Scientist: What surface does the nanobody cover on our target, tRNA 2-thiouridine synthesizing protein C from Pseudoteredinibacter? Here are the sequences.

Target: MSQPSPKNIALICHHSPYGSAKARELIDVALAAAAFDQNVSLIFMGAGVLQLKDGQDPSSIEQKNLGKLLSMLELYDIENIFALDSAIEQFGMKDGSLSAAAKVVDAQNIANWLQEQDICVSL

Starting nanobody: EVQLVESGGGLVQPGGSLRLSCAASGRTSSIFLMGWFRQAPGKGRELVASISGSGDITYYPDSVEGRFTISRDNAKRMVYLQMNSLRAEDTAVYYCAALDIPGPGELDVYWGQGTQVTVSS

The two are predicted to dock like this:
């Protein structure tokens, strides 16, 4: 009858998909937490927003990693994917290259969201 | 650091039963959830049962509810999966996993090496 109360877990991602294992770690951690039926949100800041860059080279590891992320979001109905607006501008992603799964938010929106989370983890 | 070791896998006929065990060692006091996952060839890992680290609160997806039971013995640091009424589609490698929240801003996931369950006539 009883179920454990789900935790609201925010995963904060700072690392580029290039030359770093952290992008792969993000996918693994998010998948495991969601598979345990926790409420997962993803917040991309700094170079982390590059993980959300949708390109035209389907063979690149970066595009394959994005594909895995998007499949995970669909499988677990994860709706809360945020990208910091100033990071999007810094990395030249206002041209429509940002994945449609992500919501562009400002720093205050992120701060307010994080205040409501049980666990905030920077990856 | 947490180490997880599964045992109890094997070959069983359809309709049969099997009991899997997971021995946990290391720093286990901050484990929030433990669970059993399975992975059939060519498929992703699927949660089949979870149990709270502090109590006997359990969860099962519809595909196994009523047939599988997770339990734990905290004194022995053991988690068990009782599998009844087994079907061919239950054939998979079964993994014990732990979701660990050791402190503020820390989240870790640990996996065992897996134990094979084969349901075949």
């Amino acid at each position: 009858m009883s179920q454990p109360s789900p935790k609201n877990i925010a995963l904060i991602c700072h690392h580029s998909p290039y030359g770093s294992a952290k992008a792969r770690e993000l996918i693994d951690v998010a998948l495991a937490a969601a598979a345990f039926d926790q409420n997962v949100s993803l917040i991309f800041m700094g170079a982390g927003v590059l993980q959300l860059k949708d390109g035209q080279d389907p063979s690149s590891i970066e595009q394959k990693n994005l594909g895995k992320l998007l499949s995970m979001l669909e499988l677990y109905d994860i709706e809360n994917i945020f990208a910091l607006d100033s990071a999007i501008e810094q990395f030249g992603m206002k041209d429509g290259s940002l994945s449609a799964a992500a919501k562009v938010v400002d720093a205050q929106n992120i701060a307010n969201w994080l205040q409501e989370q049980d666990i905030c983890v920077s990856l | 650091e947490v180490q997880l070791v599964e045992s109890g896998g094997g070959l069983v006929q359809p309709g049969g039963s099997l009991r899997l065990s997971c021995a946990a060692s290391g720093r286990t006091s901050s484990i929030f959830l433990m669970g059993w996952f399975r992975q059939a060839p060519g498929k992703g890992r699927e949660l089949v049962a979870s149990i709270s680290g502090s109590g006997d609160i359990t969860y099962y997806p519809d595909s196994v509810e009523g047939r599988f039971t997770i339990s734990r013995d905290n004194a022995k640091r053991m988690v068990y999966l009782q599998m009844n009424s087994l079907r061919a589609e239950d054939t998979a490698v079964y993994y014990c996993a732990a979701l660990d929240i050791p402190g503020p801003g820390e989240l870790d996931v640990y996996w065992g090496q897996g134990t094979q369950v084969t349901v075949s006539s």

Colleague: It covers a patch where helices lie beside strands, bordered by loops and the target's N-terminal stretch. The structures are predictions, and every binding outcome is computed from them, not measured. Numbering runs sequentially along each chain, with no antibody scheme. Each round mutates the baseline, meaning the best binder so far.

Scientist: Round one changes Val109 to Leu in CDR3. What happens?

Colleague: Computed binding goes down. Leucine is a slightly longer hydrophobic side chain, but neither the starting binder nor this variant is placed reliably on the target, so contacts cannot explain the loss.

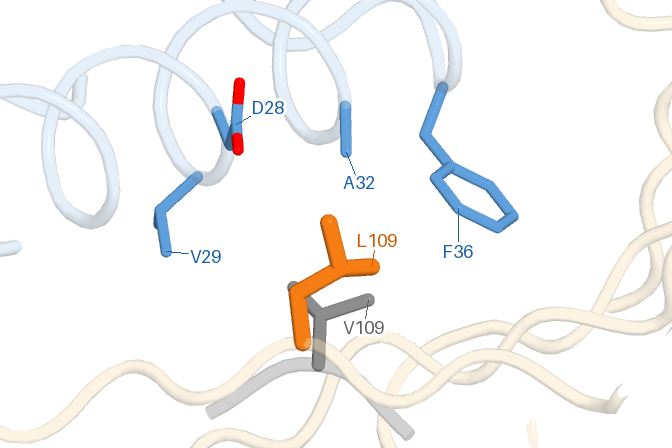
Val109 to Leu near target Asp28, Val29, Ala32 and Phe36, with the old side chain gray, the new one orange and target residues blue. These views use one predicted model apiece and draw its polar contacts as dashes; the text goes by what most predictions agree on, which may be fewer bonds.

Scientist: What about Thr58 to Ile in CDR2, with Leu107 to Trp in CDR3?

Colleague: That is a predicted loss. Both mutations add nonpolar bulk, yet the binder's position stays uncertain, and neither can be blamed individually.

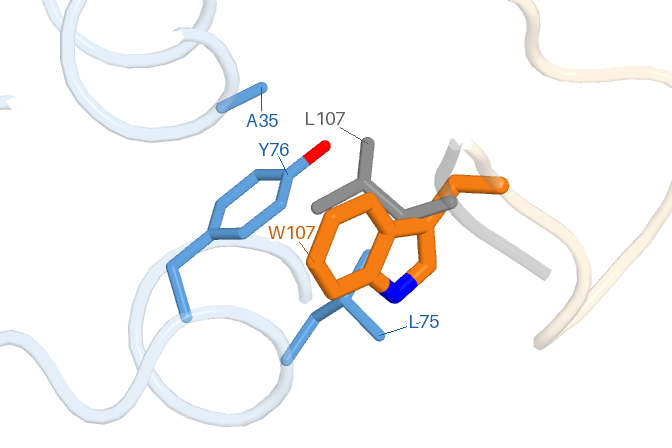
Leu107 to Trp near target Ala35, Leu75 and Tyr76, with the old binder overlaid on the new pose.

Scientist: And Ser52 to Phe in CDR2, with Leu99 to Pro in CDR3?

Colleague: The pair is predicted to be harmful. Phenylalanine adds a ring and proline restricts the backbone, but there is no dependable interface in which to judge either.

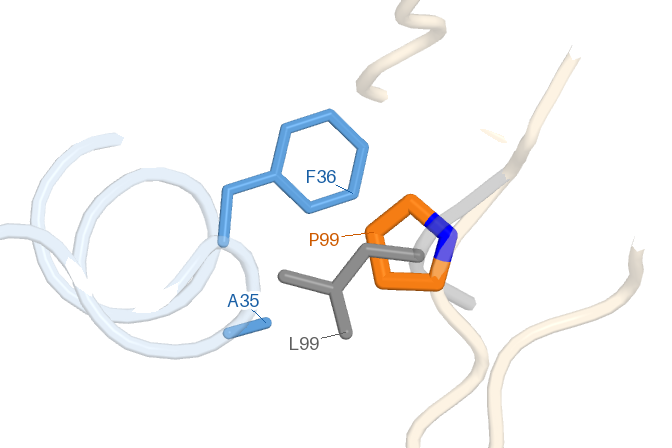
Leu99 to Pro near target Ala35 and Phe36, with the old binder overlaid on the new pose.

Scientist: How does Leu99 to Tyr fare alone?

Colleague: It is expected to be a weaker binder. The model again settles on no clear arrangement, leaving the cause open. The starting sequence remains the baseline.

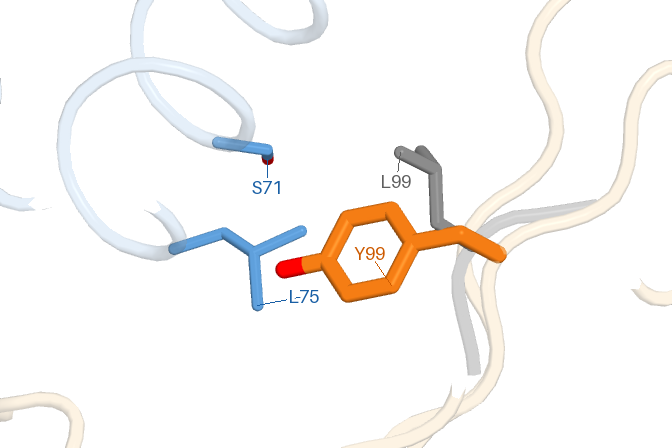
Leu99 to Tyr near target Ser71 and Leu75, with the old binder overlaid on the new pose.

Scientist: Round five changes Tyr59 to Arg in CDR2. What follows?

Colleague: A large predicted gain, making this the new baseline. The binder now takes a defined position, with its Arg59 resting against target Asp37 and forming a salt bridge. Tyrosine is neutral, so pairing a positive side chain with that acidic loop residue plausibly helps anchor the nanobody.

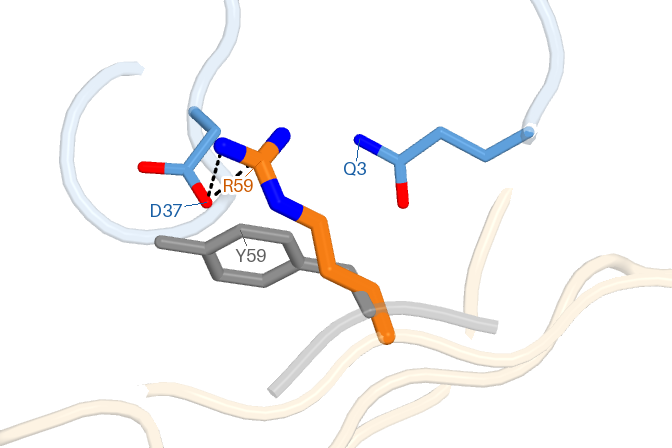
Tyr59 to Arg, with target Gln3 and Asp37.

Scientist: From there, what about Arg59 to Lys, plus Gly105 to Lys in CDR3?

Colleague: Computed binding goes up, and both mutations are carried forward. Binder Lys59 keeps the salt bridge to target Asp37, though with less packing. Binder Lys105, like the glycine before it, only grazes target Cys120 and Val121. These contacts do not explain the gain or show which mutation supplies it.

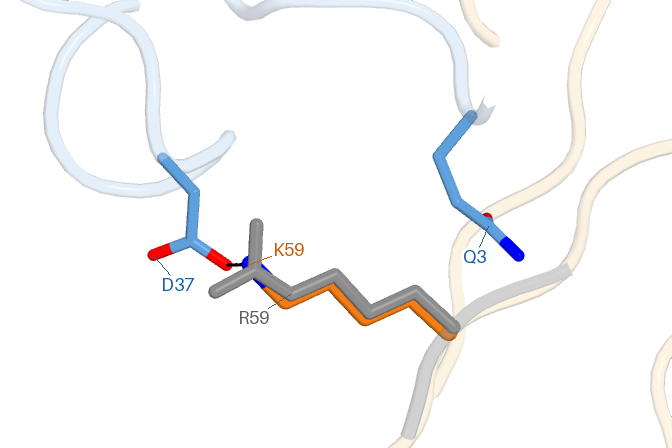
Arg59 to Lys, with target Gln3 and Asp37.

Scientist: What does Leu33 to Arg do in CDR1?

Colleague: It makes the nanobody much less likely to bind, by the model, so it is dropped. Leucine lies against target Phe36, whereas arginine hydrogen-bonds to that residue's backbone. Binder Phe32 and Ile57 lose their contacts with target Lys7 and Pro4, respectively, and binder Arg45 trades its backbone hydrogen bond to target Tyr76 for contact with target Leu31. The new interactions apparently fail to repay those scattered losses.

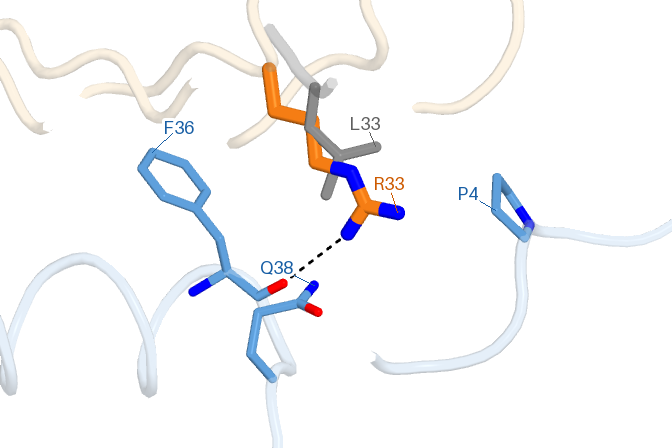
Leu33 to Arg, with target Pro4, Phe36 and Gln38.

Scientist: Suppose Leu33 to Arg comes with Phe32 to Glu and Lys59 to Arg?

Colleague: Together they are predicted to be harmless, with no real gain, so the baseline stays. This time binder Arg33 keeps the packing against target Phe36. Binder Glu32 only brushes target Pro4 and Lys7, and the bond to target Tyr76 is lost, but binder Arg59 and Leu47 add packing against target Asp37 and Ala35, respectively. These changes may roughly cancel.

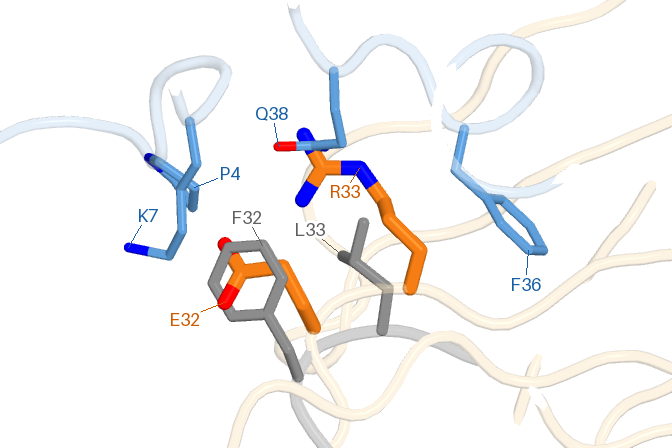
Leu33 to Arg and Phe32 to Glu, with target Pro4, Lys7, Phe36 and Gln38.

Scientist: Round nine combines Lys59 to Tyr, Lys105 to Gly and Asp108 to Pro. How does it compare?

Colleague: Computed binding goes down sharply, and none is kept. Binder Tyr59 hardly reaches target Asp37 and cannot form the salt bridge. Binder positions 105 and 108 make little or no contact either way, yet nearby Pro104 loses its backbone hydrogen bond with target Cys120. Both the missing charge and a reshaped CDR3 could contribute.

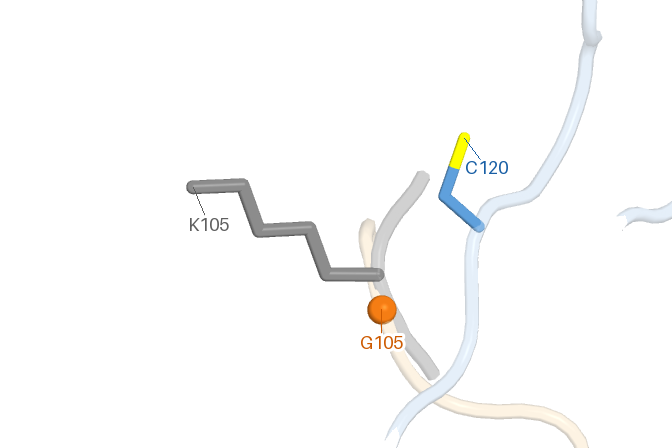
Lys105 to Gly, with target Cys120.

Scientist: What about Lys59 to Trp with Leu107 to Val?

Colleague: That is a large predicted loss, and the baseline stands. The variant has no reliable placement. In the baseline, binder Lys59 pairs with target Asp37, and binder Leu107 nestles against target Ile9 and Val29. Tryptophan removes the charge, while the shorter valine may not reach that hydrophobic patch.

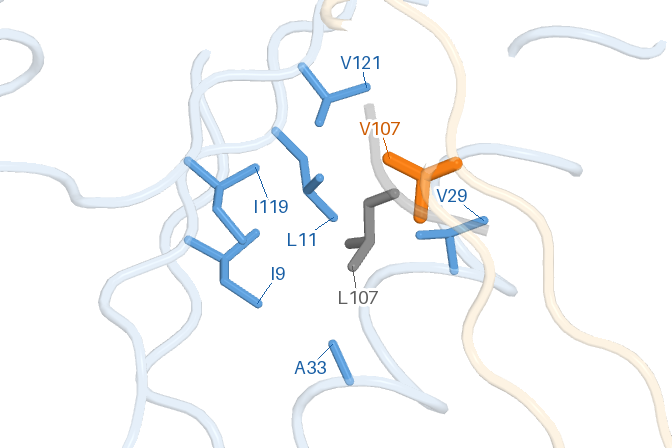
Leu107 to Val, with target residues including Ile9, Leu11 and Val29.

Scientist: And Ser29 to Asp in CDR1, together with Leu33 to Arg and Ser52 to Thr?

Colleague: This is expected to be a stronger binder, and it becomes the baseline. Binder Arg33 lies against target Phe36 while hydrogen-bonding to the backbone of target Pro4. Binder Thr52, with its extra methyl group, also meets that proline, where serine made no steady contact and binder Ile57 now lets go. Binder Leu47 gains contact with target Phe36, while binder position 29 remains off the interface. Since Arg33 alone is predicted to be harmful, its value seems to depend on its companions, and no single mutation earns the credit.

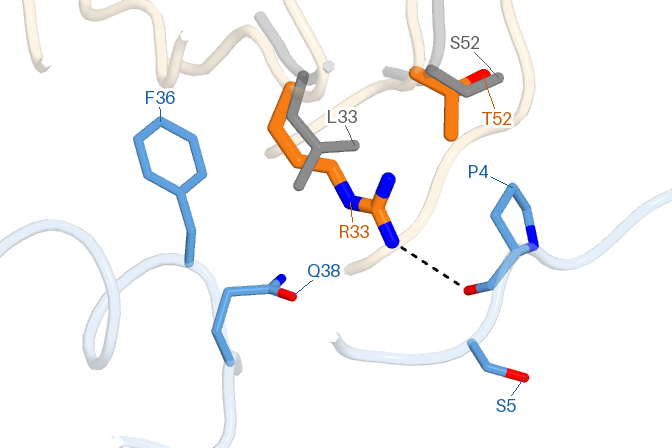
Leu33 to Arg and Ser52 to Thr, with target Pro4, Ser5, Phe36 and Gln38.

Scientist: On that baseline, what comes of Arg33 to Tyr, with Ala97 to Gly in CDR3?

Colleague: They are predicted to be very harmful and are discarded. Both original residues touch target Phe36, and the variant no longer docks convincingly. Tyrosine may not reproduce arginine's reach to target Pro4, while glycine removes a methyl group and loosens the backbone.

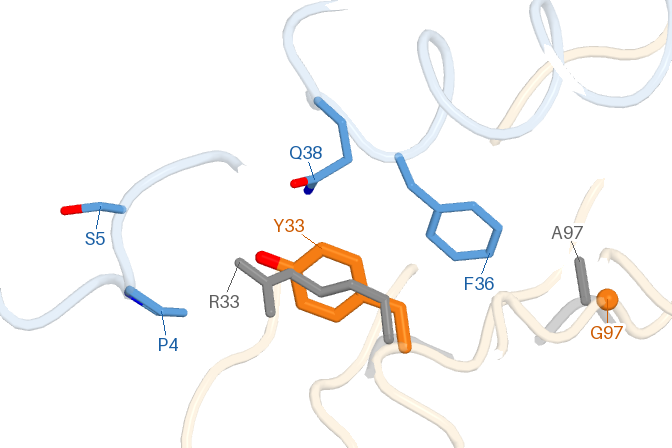
Arg33 to Tyr and Ala97 to Gly, with target Pro4, Ser5, Phe36 and Gln38.

Scientist: How about Ser50 to Phe, Thr52 to Pro and Leu99 to Tyr?

Colleague: By the model, that variant is far less likely to bind, so the baseline holds. Beforehand, binder Ser50 touches target Phe36, binder Thr52 meets target Pro4, and binder Leu99 fits against target Ala33, Phe36 and Gln38. Afterward, the placement is uncertain. Two added rings might crowd the space around target Phe36, and proline might distort CDR2.

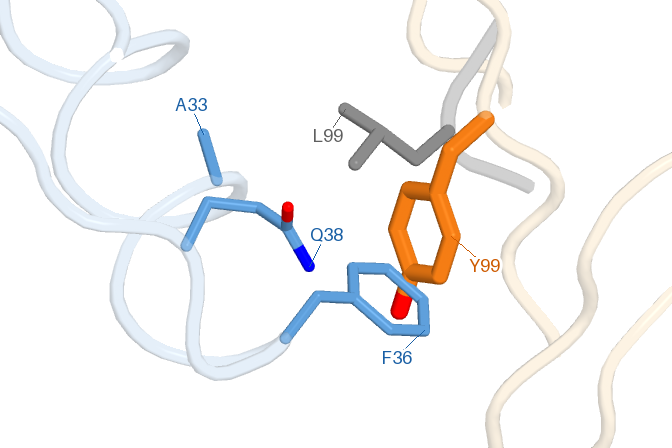
Leu99 to Tyr near target Ala33, Phe36 and Gln38, with the variant overlaid on the earlier design's pose.

Scientist: Round fourteen has Thr52 to Leu, Lys59 to Tyr and Gly103 to Ser. What is the result?

Colleague: It is expected to be a much weaker binder and is set aside. Binder Tyr59 leans on target Gln3, and the salt bridge to target Asp37 is gone. Binder Leu52 still touches target Pro4, joined by binder Ile57, but binder Arg33 loses its hydrogen bond there. In CDR3, Ser103 gives up glycine's faint contact with target Ile119. The lost polar interactions are plausible causes, though the mutations are not separated.

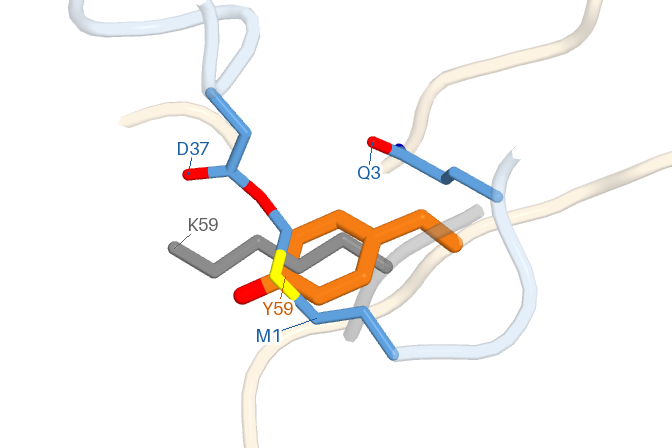
Lys59 to Tyr, with target Met1, Gln3 and Asp37.

Scientist: What does Lys59 to Arg do by itself?

Colleague: Computed binding goes down, so lysine stays. Both side chains touch target Asp37 and form the salt bridge. Elsewhere, binder Thr52 loses target Pro4, binder Phe32 picks it up, and binder Ile57 meets target Gln3. Arginine's broader tip may shift how the loops sit against the target's N-terminal stretch, so equal charge need not mean equal fit.

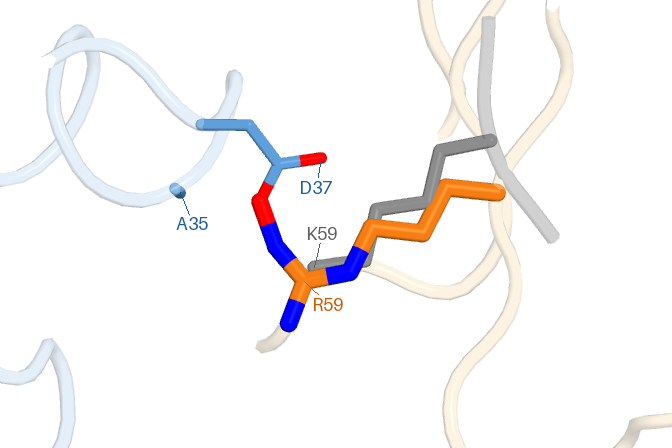
Lys59 to Arg, with target Ala35 and Asp37.

Scientist: And Phe32 to Thr with Lys59 to His?

Colleague: Computed binding is essentially unchanged, and the baseline stays. Binder Phe32 rests against target Lys7 and Gln38, and binder Lys59 pairs with target Asp37, yet neither replacement holds a steady contact. Binder Arg33 also loses its bond to target Pro4, and binder Leu47 leaves target Phe36. The contacts do not explain this tolerance, which suggests the salt bridge is not always required.

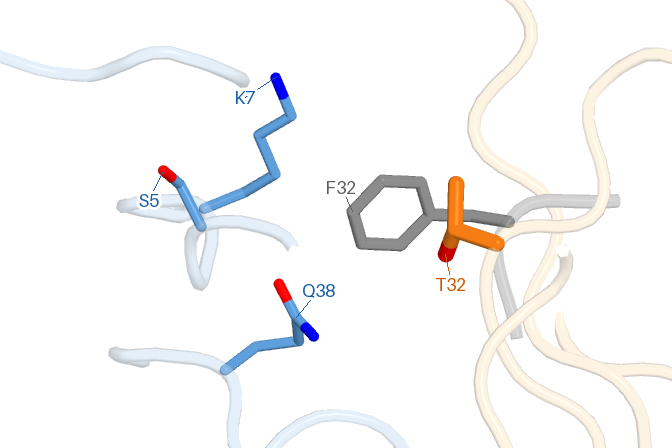
Phe32 to Thr, with target Ser5, Lys7 and Gln38.

Scientist: Which design comes out best overall?

Colleague: The one from round eleven, which differs from the start by Ser29 to Asp, Leu33 to Arg, Ser52 to Thr, Tyr59 to Lys and Gly105 to Lys. It shows a large predicted gain over the start, with moderate confidence in its modelled interface.

Its sequence is: EVQLVESGGGLVQPGGSLRLSCAASGRTDSIFRMGWFRQAPGKGRELVASITGSGDITKYPDSVEGRFTISRDNAKRMVYLQMNSLRAEDTAVYYCAALDIPGPKELDVYWGQGTQVTVSS

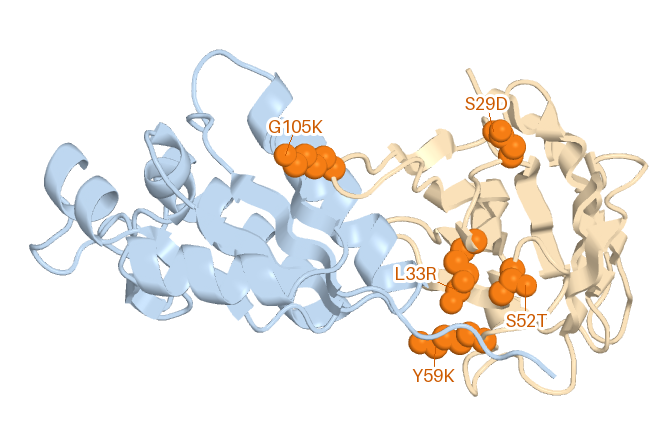
The whole final complex, with the target pale blue, the binder pale orange and side chains that differ from the start as orange spheres.

Scientist: So what does this target want from a binder?

Colleague: The predictions favor a close, largely nonpolar fit around target Phe36, supplied by binder Arg33, Ser50, Ala97 and Leu99 with framework Phe37 and Leu47. Hydrophobic CDR3 residues extend it: Ile101 against target Ile119, Leu107 against target Ile9 and Val29, and Val109 against target Val29 and Ala32. Backbone hydrogen bonds link binder Pro104 to target Cys120 and binder Arg45 to target Tyr76.

At the polar edge, they favor a positive side chain at binder position 59 facing target Asp37, preferably lysine in this design, although histidine is tolerated alongside Thr32. Binder Arg33 is favored in company with Thr52 and Asp29, where it reaches target Pro4, but not alone.

They argue against tyrosine at binder position 59. Less certainly, because those mutations come in groups, they also discourage tryptophan there, added rings around target Phe36, and smaller side chains at binder positions 97 and 107.